Biochemist: The site on our target, protein RnfH, mixes positively charged arginines and lysines with nonpolar side chains and exposed backbone. How does a binder cover such a surface without stripping water from polar groups and leaving them unpaired?

The target sequence is: MSETMIHVEVVYALPQKQRLIGLDVPDGTSMLDAAKLSGIGEQFADLDLDKAPMGVFGKVVANPAGHILKPGERVEIYRPLTADPKLNRKRRAKEKASAGKASN

The starting minibinder, of 78 residues, is: SNDELFRKGLNVLREDLELAKKDPEVSKKDVEAIANMMMTLIEAVGEQGIENKELLKLADELFEEIMKFVDEFEKANQ

Folding the sequences together gives this model.
């Protein structure tokens, strides 16, 4: 009974595919190691876990390999942002309207 | 299904937003990460063909709240 397990989640999303994986890891597991143990890197061909920016509940972590997870934390893997959110307000409204429906 | 995965993405983003609103130490990088996730889901509507009206309504409400939060953060940090 010497090893305590904690429950954590790992999430990654692209526009075409999203995955959220829950897993149990030993207490003392780093953010980077949890991401690797989750298998999420194998589900996304272009995801390199050693280079991807990561955070916990929307808070960016500078060194995922050195960040030790707490129970219930969610590792969030981010893709590079290519546009300013404020510049996309008009595009967002247009895309929502297009996805709503086309009807006579 | 795409709808289930999209809903899970919205739930993650909602939770991140609510925690950021309560965090007196939220940083510009944190706000950018939330905005990054929002932009990914905005693109997903088209890429995944999300047509579920309830999901689109939930998404619109969340995205408006995020844009308001970003505006308020920028104003507070002038």
């Amino acid at each position: 009974m010497s090893e305590t397990m904690i429950h954590v989640e790992v999430v990654y999303a692209l526009p075409q595919k999203q995955r959220l994986i829950g897993l149990d890891v030993p207490d003392g597991t780093s953010m980077l190691d949890a991401a690797k143990l989750s298998g999420i890197g194998e589900q996304f061909a272009d995801l390199d876990l050693d280079k991807a920016p990561m955070g916990v509940f929307g808070k960016v972590v500078a060194n995922p390999a050195g960040h030790i997870l707490k129970p219930g934390e969610r590792v969030e893997i981010y893709r590079p942002l290519t546009a300013d959110p404020k510049l996309n307000r008009k595009r967002r409204a247009k895309e929502k309207a297009s996805a709503g429906k086309a009807s006579n | 299904s795409n709808d289930e995965l999209f809903r899970k993405g919205l739930n993650v983003l909602r939770e991140d937003l609510e925690l950021a609103k309560k965090d007196p130490e939220v940083s510009k990088k944190d706000v950018e990460a939330i905005a990054n996730m929002m932009m990914t889901l905005i693109e997903a509507v088209g890429e995944q063909g999300i047509e579920n009206k309830e999901l689109l309504k939930l998404a619109d409400e969340l995205f408006e709240e995020i844009m308001k939060f970003v505006d308020e953060f920028e104003k507070a940090n002038q």

Structural biologist: We can take that question edit by edit. All the structures and binding outcomes here are computed, and none is measured.

Biochemist: The first design puts asparagine in place of binder Asp16, which lies against target Phe57 and Gly58 and forms a salt bridge with Arg74, close to Glu76. Does that loosen the binder's hold?

Structural biologist: Yes, the predicted hold is greatly reduced, and no reliable bound arrangement emerges. Asparagine is similar in size but neutral, so pairing with Arg74 probably matters more than any repulsion from Glu76.

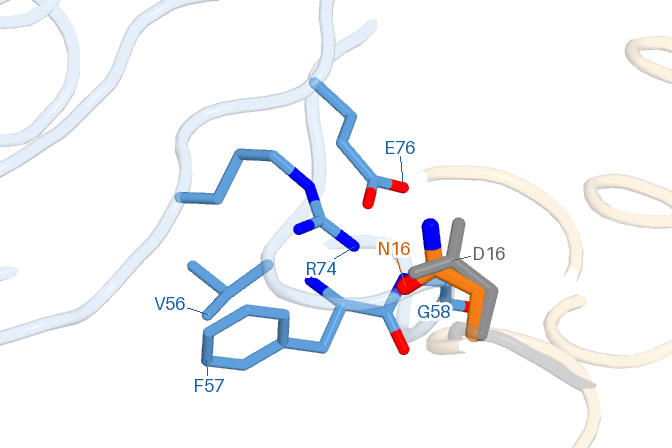
Asparagine in place of binder Asp16, overlaid on the earlier pose near target Phe57, Arg74 and Glu76, with the old side chain gray, the new one orange and target residues blue. Here and below, any dashes link polar atoms that lie close in one sampled model; only those that persist from model to model count as bonds in the text.

Biochemist: Next come tyrosine in place of binder Asp30 and glutamate in place of Asn36. The aspartate pairs with target Lys59 and hydrogen-bonds to the Val60 backbone; the asparagine bonds to the target's Arg79 backbone and touches Leu81. How is the thermodynamic favourability of binding affected?

Structural biologist: It goes down sharply in the prediction, leaving the binder's placement uncertain. Losing the salt bridge or disturbing the backbone bonds could be responsible, but the edits cannot be separated.

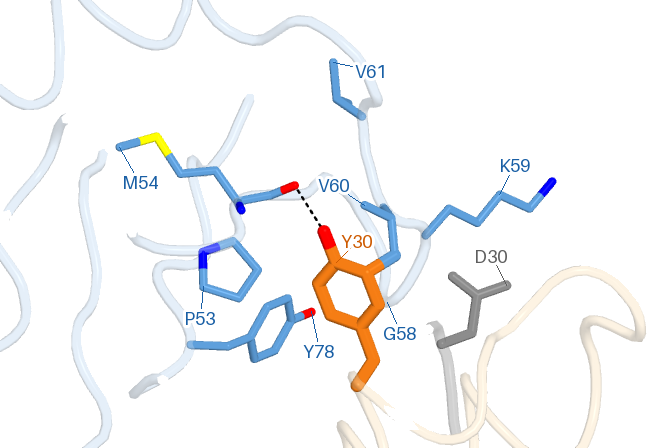
Tyrosine in place of binder Asp30, with target Lys59, Val60 and Tyr78.

Biochemist: Binder Gln48 hydrogen-bonds to the backbone of target Pro15. Would leucine in its place be a step backward?

Structural biologist: Yes, predicted binding worsens, with no dependable structure to inspect. Leucine's side chain cannot donate that hydrogen bond, which may explain the loss.

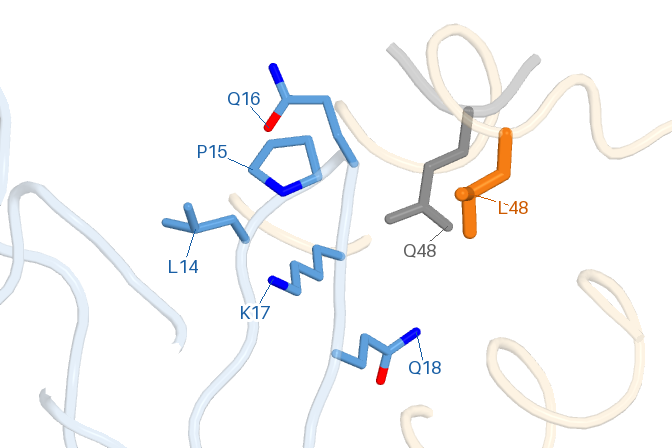
Leucine in place of binder Gln48, with target Pro15, Gln16 and Gln18.

Biochemist: Take asparagine in place of that same Gln48, keeping an amide for target Pro15. What is the consequence?

Structural biologist: Decline, and a large one as modelled. The complex is poorly defined, but asparagine is one carbon shorter, so reach may matter as well as hydrogen-bonding ability.

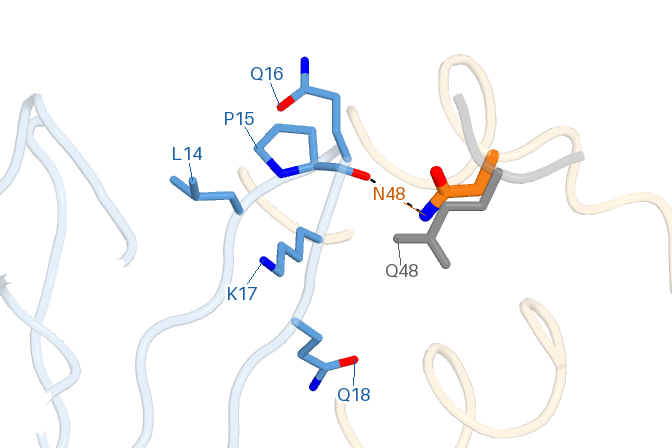
Asparagine in place of binder Gln48, with target Pro15, Gln16 and Gln18.

Biochemist: Binder Glu51 sits in a loop and has no lasting contact with the target. Does valine in its place make a stronger binder?

Structural biologist: No, it is predicted to be weaker, and its position on the target is unclear. The contacts do not explain this.

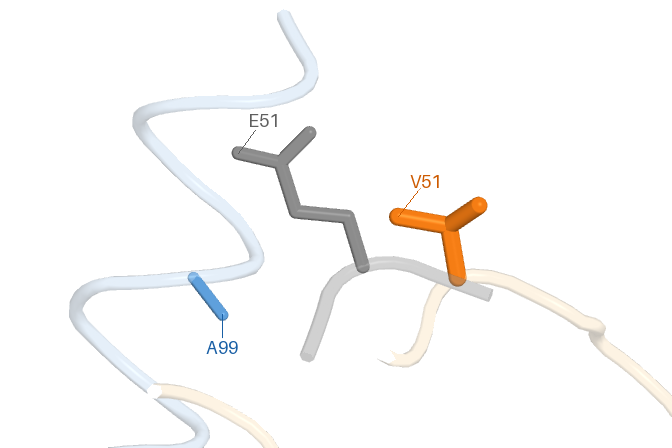
Valine in place of binder Glu51, with target Ala99.

Biochemist: Lys29, on the binder's second helix, only grazes target Val60. Should glutamate in its place be avoided?

Structural biologist: Yes, computed binding drops, without a trustworthy pose. So faint a contact offers little explanation, though extra negative charge does not seem automatically helpful on this basic target. The starting design remains the current lead.

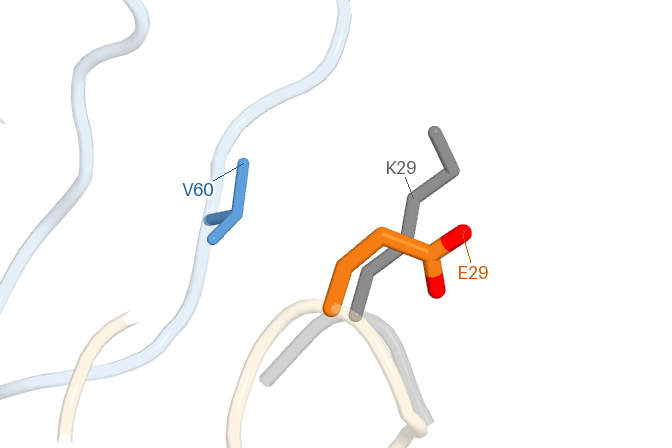
Glutamate in place of binder Lys29, with target Val60.

Biochemist: Consider aspartate in place of both Glu25 and Glu64 in the binder. The first, in a loop, brushes target Lys59; the second, on the third helix, forms a salt bridge with target Arg92. Is the hold reduced?

Structural biologist: No, the modelled hold becomes firmer, and both edits enter the current lead. Asp25 makes a backbone hydrogen bond with Lys59, while Asp64 keeps the bridge to Arg92. Shorter acids may retain the charge with less flexibility to lose on binding, but neither edit earns the credit alone.

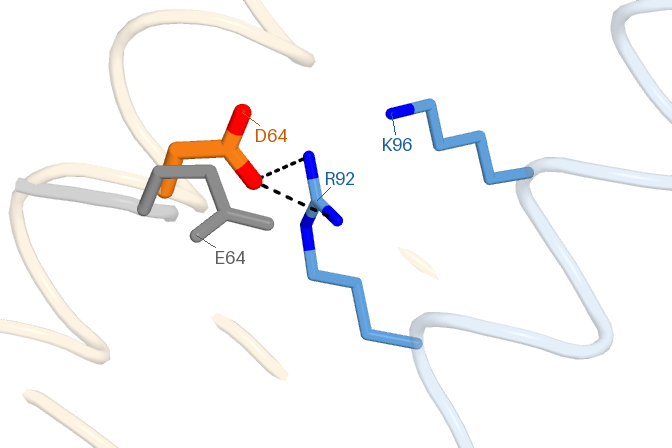
Aspartate in place of binder Glu64, with target Arg92 and Lys96.

Biochemist: In this lead, binder Gln48 still bonds to the target's Pro15 backbone. How does leucine in its place affect the favourability of binding now?

Structural biologist: It goes down steeply in the prediction, and no convincing complex forms. That again suggests a need for glutamine's long, polar side chain.

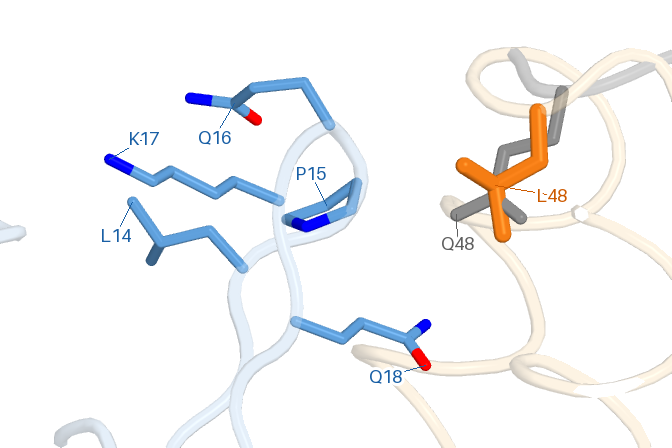
Leucine in place of binder Gln48, with target Leu14 through Gln18.

Biochemist: Neither Ala35 nor Val45, on the binder's second helix, touches the target consistently. Would isoleucine in place of Ala35 and phenylalanine in place of Val45 be a step backward?

Structural biologist: Yes, binding is expected to worsen. Neither new side chain gains a steady target contact, so the cause is unclear; the added bulk might disturb the binder's own packing.

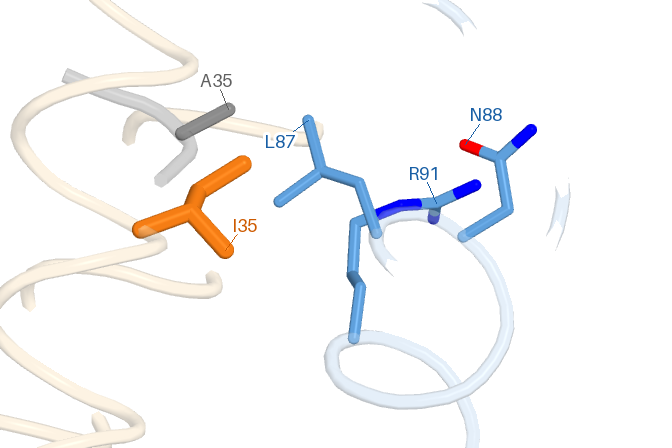
Isoleucine in place of binder Ala35, with target Leu87, Asn88 and Arg91.

Biochemist: Now take histidine in place of binder Asn36, which rests on target Leu81, and methionine in place of binder Leu56, on the third helix with no regular target partner. A verdict on the result?

Structural biologist: Decline, predicted to be severe, with the binding geometry unresolved. A ring may fit poorly where the small amide sits, although the methionine could also contribute.

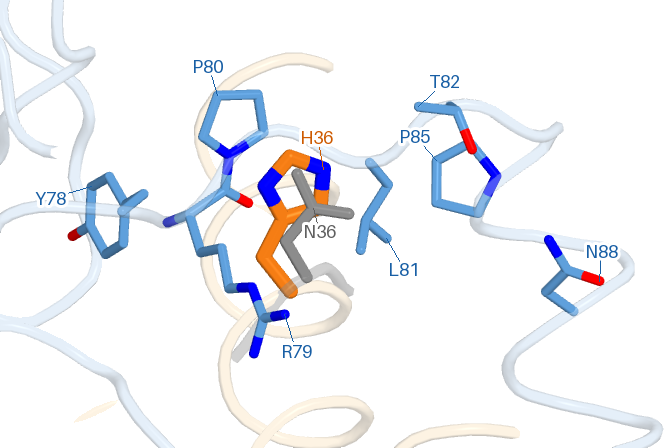
Histidine in place of binder Asn36, with target Arg79, Leu81 and Asn88.

Biochemist: Binder Glu32 and Asn36 both lie against target Leu81 in the current lead. Do tyrosine in place of Glu32 and tryptophan in place of Asn36 give a stronger binder?

Structural biologist: No, a far weaker one by prediction, and it cannot be placed with confidence. Two large rings may crowd that surface. Every design replacing Asn36 so far fares badly, but each carries a second edit.

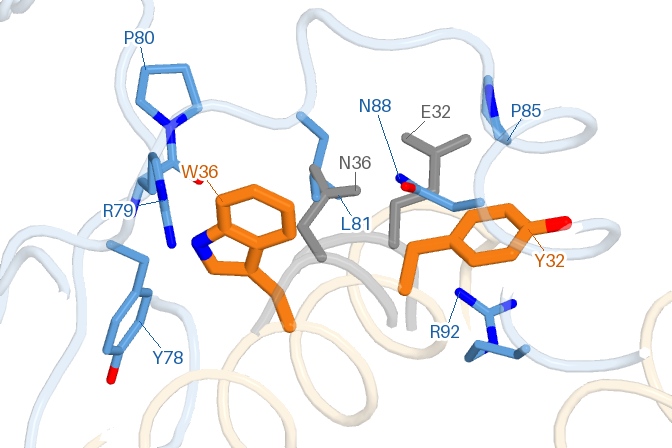
Tryptophan in place of binder Asn36 and tyrosine in place of Glu32, with target Tyr78, Leu81 and Pro85.

Biochemist: Gly9, on the binder's first helix, scarcely reaches target Gln18. Should phenylalanine in its place be avoided?

Structural biologist: No, it boosts predicted binding greatly and joins the current lead. The ring settles against target Val11, Tyr12, Ala13, Gln18 and Arg19. Binder Lys8 now meets target Leu20, and binder Gln48 moves its hydrogen bond from the target's Pro15 backbone to that of Gln16, while binder Glu15 loses its packing against target Phe57. The ring probably buries strand surface that glycine leaves uncovered, and replacing glycine may also steady the helix.

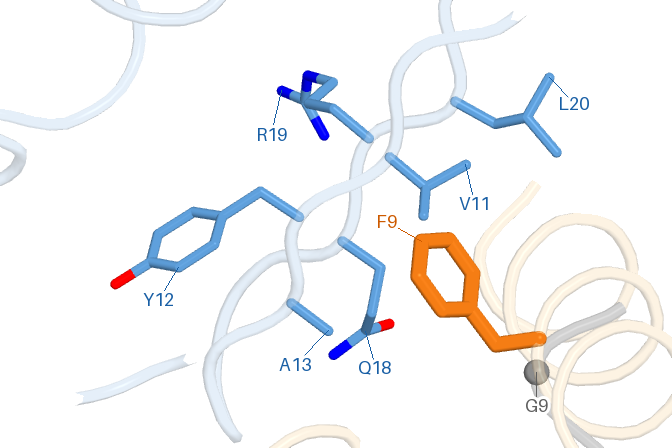
Phenylalanine in place of binder Gly9, with target Val11, Tyr12, Ala13, Gln18 and Arg19.

Biochemist: Binder Glu47 leans on target Pro15. Does isoleucine in its place weaken the hold?

Structural biologist: No, the computed hold is about the same, so the edit is not kept. Isoleucine touches both Pro15 and Gln16 of the target, but the extra contact apparently brings little net benefit.

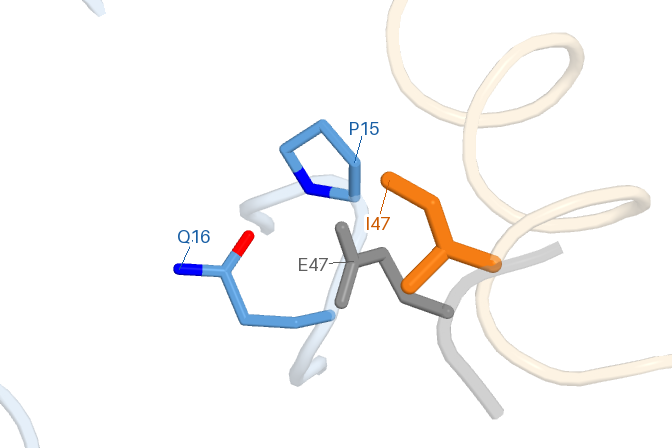
Isoleucine in place of binder Glu47, with target Pro15 and Gln16.

Biochemist: In the current lead, binder Lys29 rests against target Val60, and binder Glu32 has no persistent target contact. How does favourability respond to arginine in place of Lys29 with alanine in place of Glu32?

Structural biologist: It is essentially unaffected in the prediction, and the lead stays as it is. Arginine keeps the Val60 contact, and alanine touches target Leu81. Perhaps a methyl group buries too little to matter, though the edits could also offset each other.

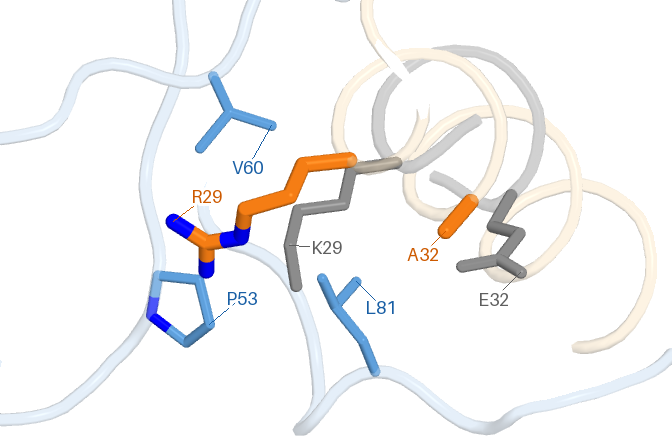
Arginine in place of binder Lys29 and alanine in place of Glu32, with target Pro53, Val60 and Leu81.

Biochemist: Would isoleucine in place of that unengaged Glu32, on its own, be a step backward?

Structural biologist: No, a predicted step forward, and this becomes the current lead. Isoleucine nestles against target Leu81 and Pro85, a nonpolar patch that likely suits a branched hydrocarbon better than a carboxylate. Elsewhere, binder Val12 and Ala35 gain backbone hydrogen bonds with target Arg74 and Asn88, respectively, and binder Glu43 gains a salt bridge to target Arg91.

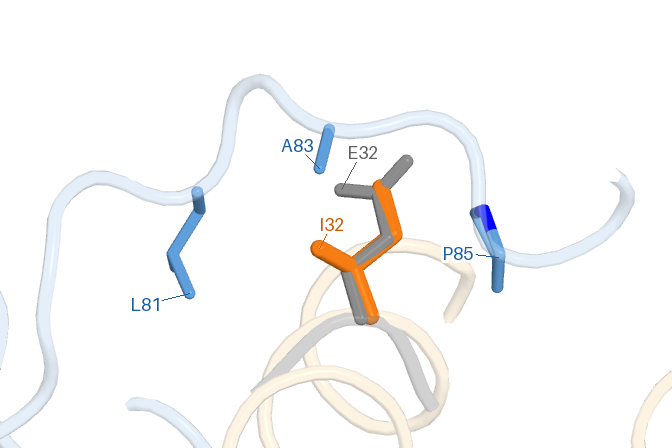
Isoleucine in place of binder Glu32, with target Leu81, Ala83 and Pro85.

Biochemist: Then consider glutamate in place of that Ile32, together with arginine in place of binder Ala35, which touches target Pro85 and bonds to Asn88. In a word?

Structural biologist: Decline, a large one as computed, with no credible docking arrangement. The reversal presumably gives up the nonpolar packing. Yet earlier leads dock with Glu32, so arginine probably adds harm of its own by bringing bulk and positive charge to a basic target helix.

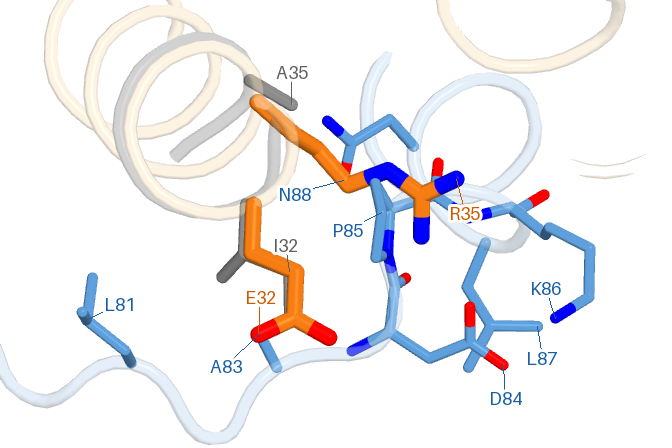
Glutamate in place of binder Ile32 and arginine in place of Ala35, overlaid on the earlier pose near target Leu81, Pro85 and Asn88.

Biochemist: Which design comes out best overall?

Structural biologist: The one carrying phenylalanine in place of Gly9, isoleucine in place of Glu32, and aspartate in place of both Glu25 and Glu64. It is predicted to bind far better than the starting design, with a confidently modelled interface.

Its sequence is: SNDELFRKFLNVLREDLELAKKDPDVSKKDVIAIANMMMTLIEAVGEQGIENKELLKLADELFDEIMKFVDEFEKANQ

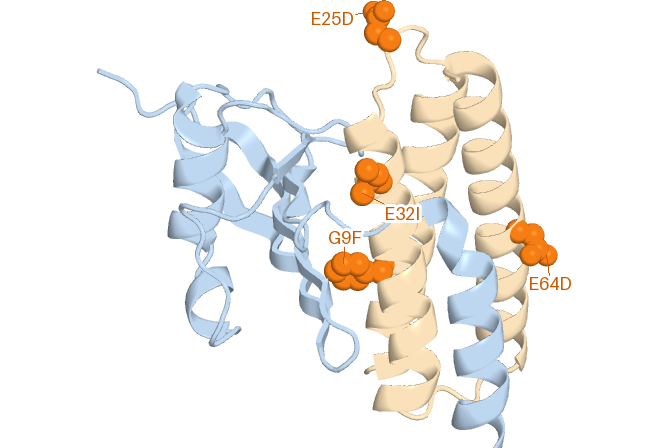
The whole final complex, with the target pale blue, the binder pale orange and the side chains that differ from the start as orange spheres.

Biochemist: So what does this target want from a binder?

Structural biologist: The predictions favor nonpolar side chains where they meet a matching surface: an aromatic ring at binder position 9, against the target strands around Val11 and Gln18, and a branched hydrocarbon at position 32, against target Leu81 and Pro85. These add to the packing of binder Leu19 against target Phe57, and of binder Ala33 and Met37 against target Tyr78.

They also favor well-placed acids, most clearly binder Asp16 facing target Arg74. Binder Asp23, Glu43, Asp60 and Asp71 pair with target Lys59, Arg79, Arg92 and Arg89, respectively, though no edit tests them. The aspartates at binder positions 25 and 64 are supported only as a pair, and neither shows a steady contact in the final model. Position 48 does best with glutamine, which reaches the target backbone.

The predictions argue against neutralizing binder Asp16, shortening Gln48 or making it nonpolar, and putting glutamate at 29 or valine at 51. On the less certain evidence of paired edits, they also favor keeping binder Asp30 and avoiding larger side chains at positions 35 and 36.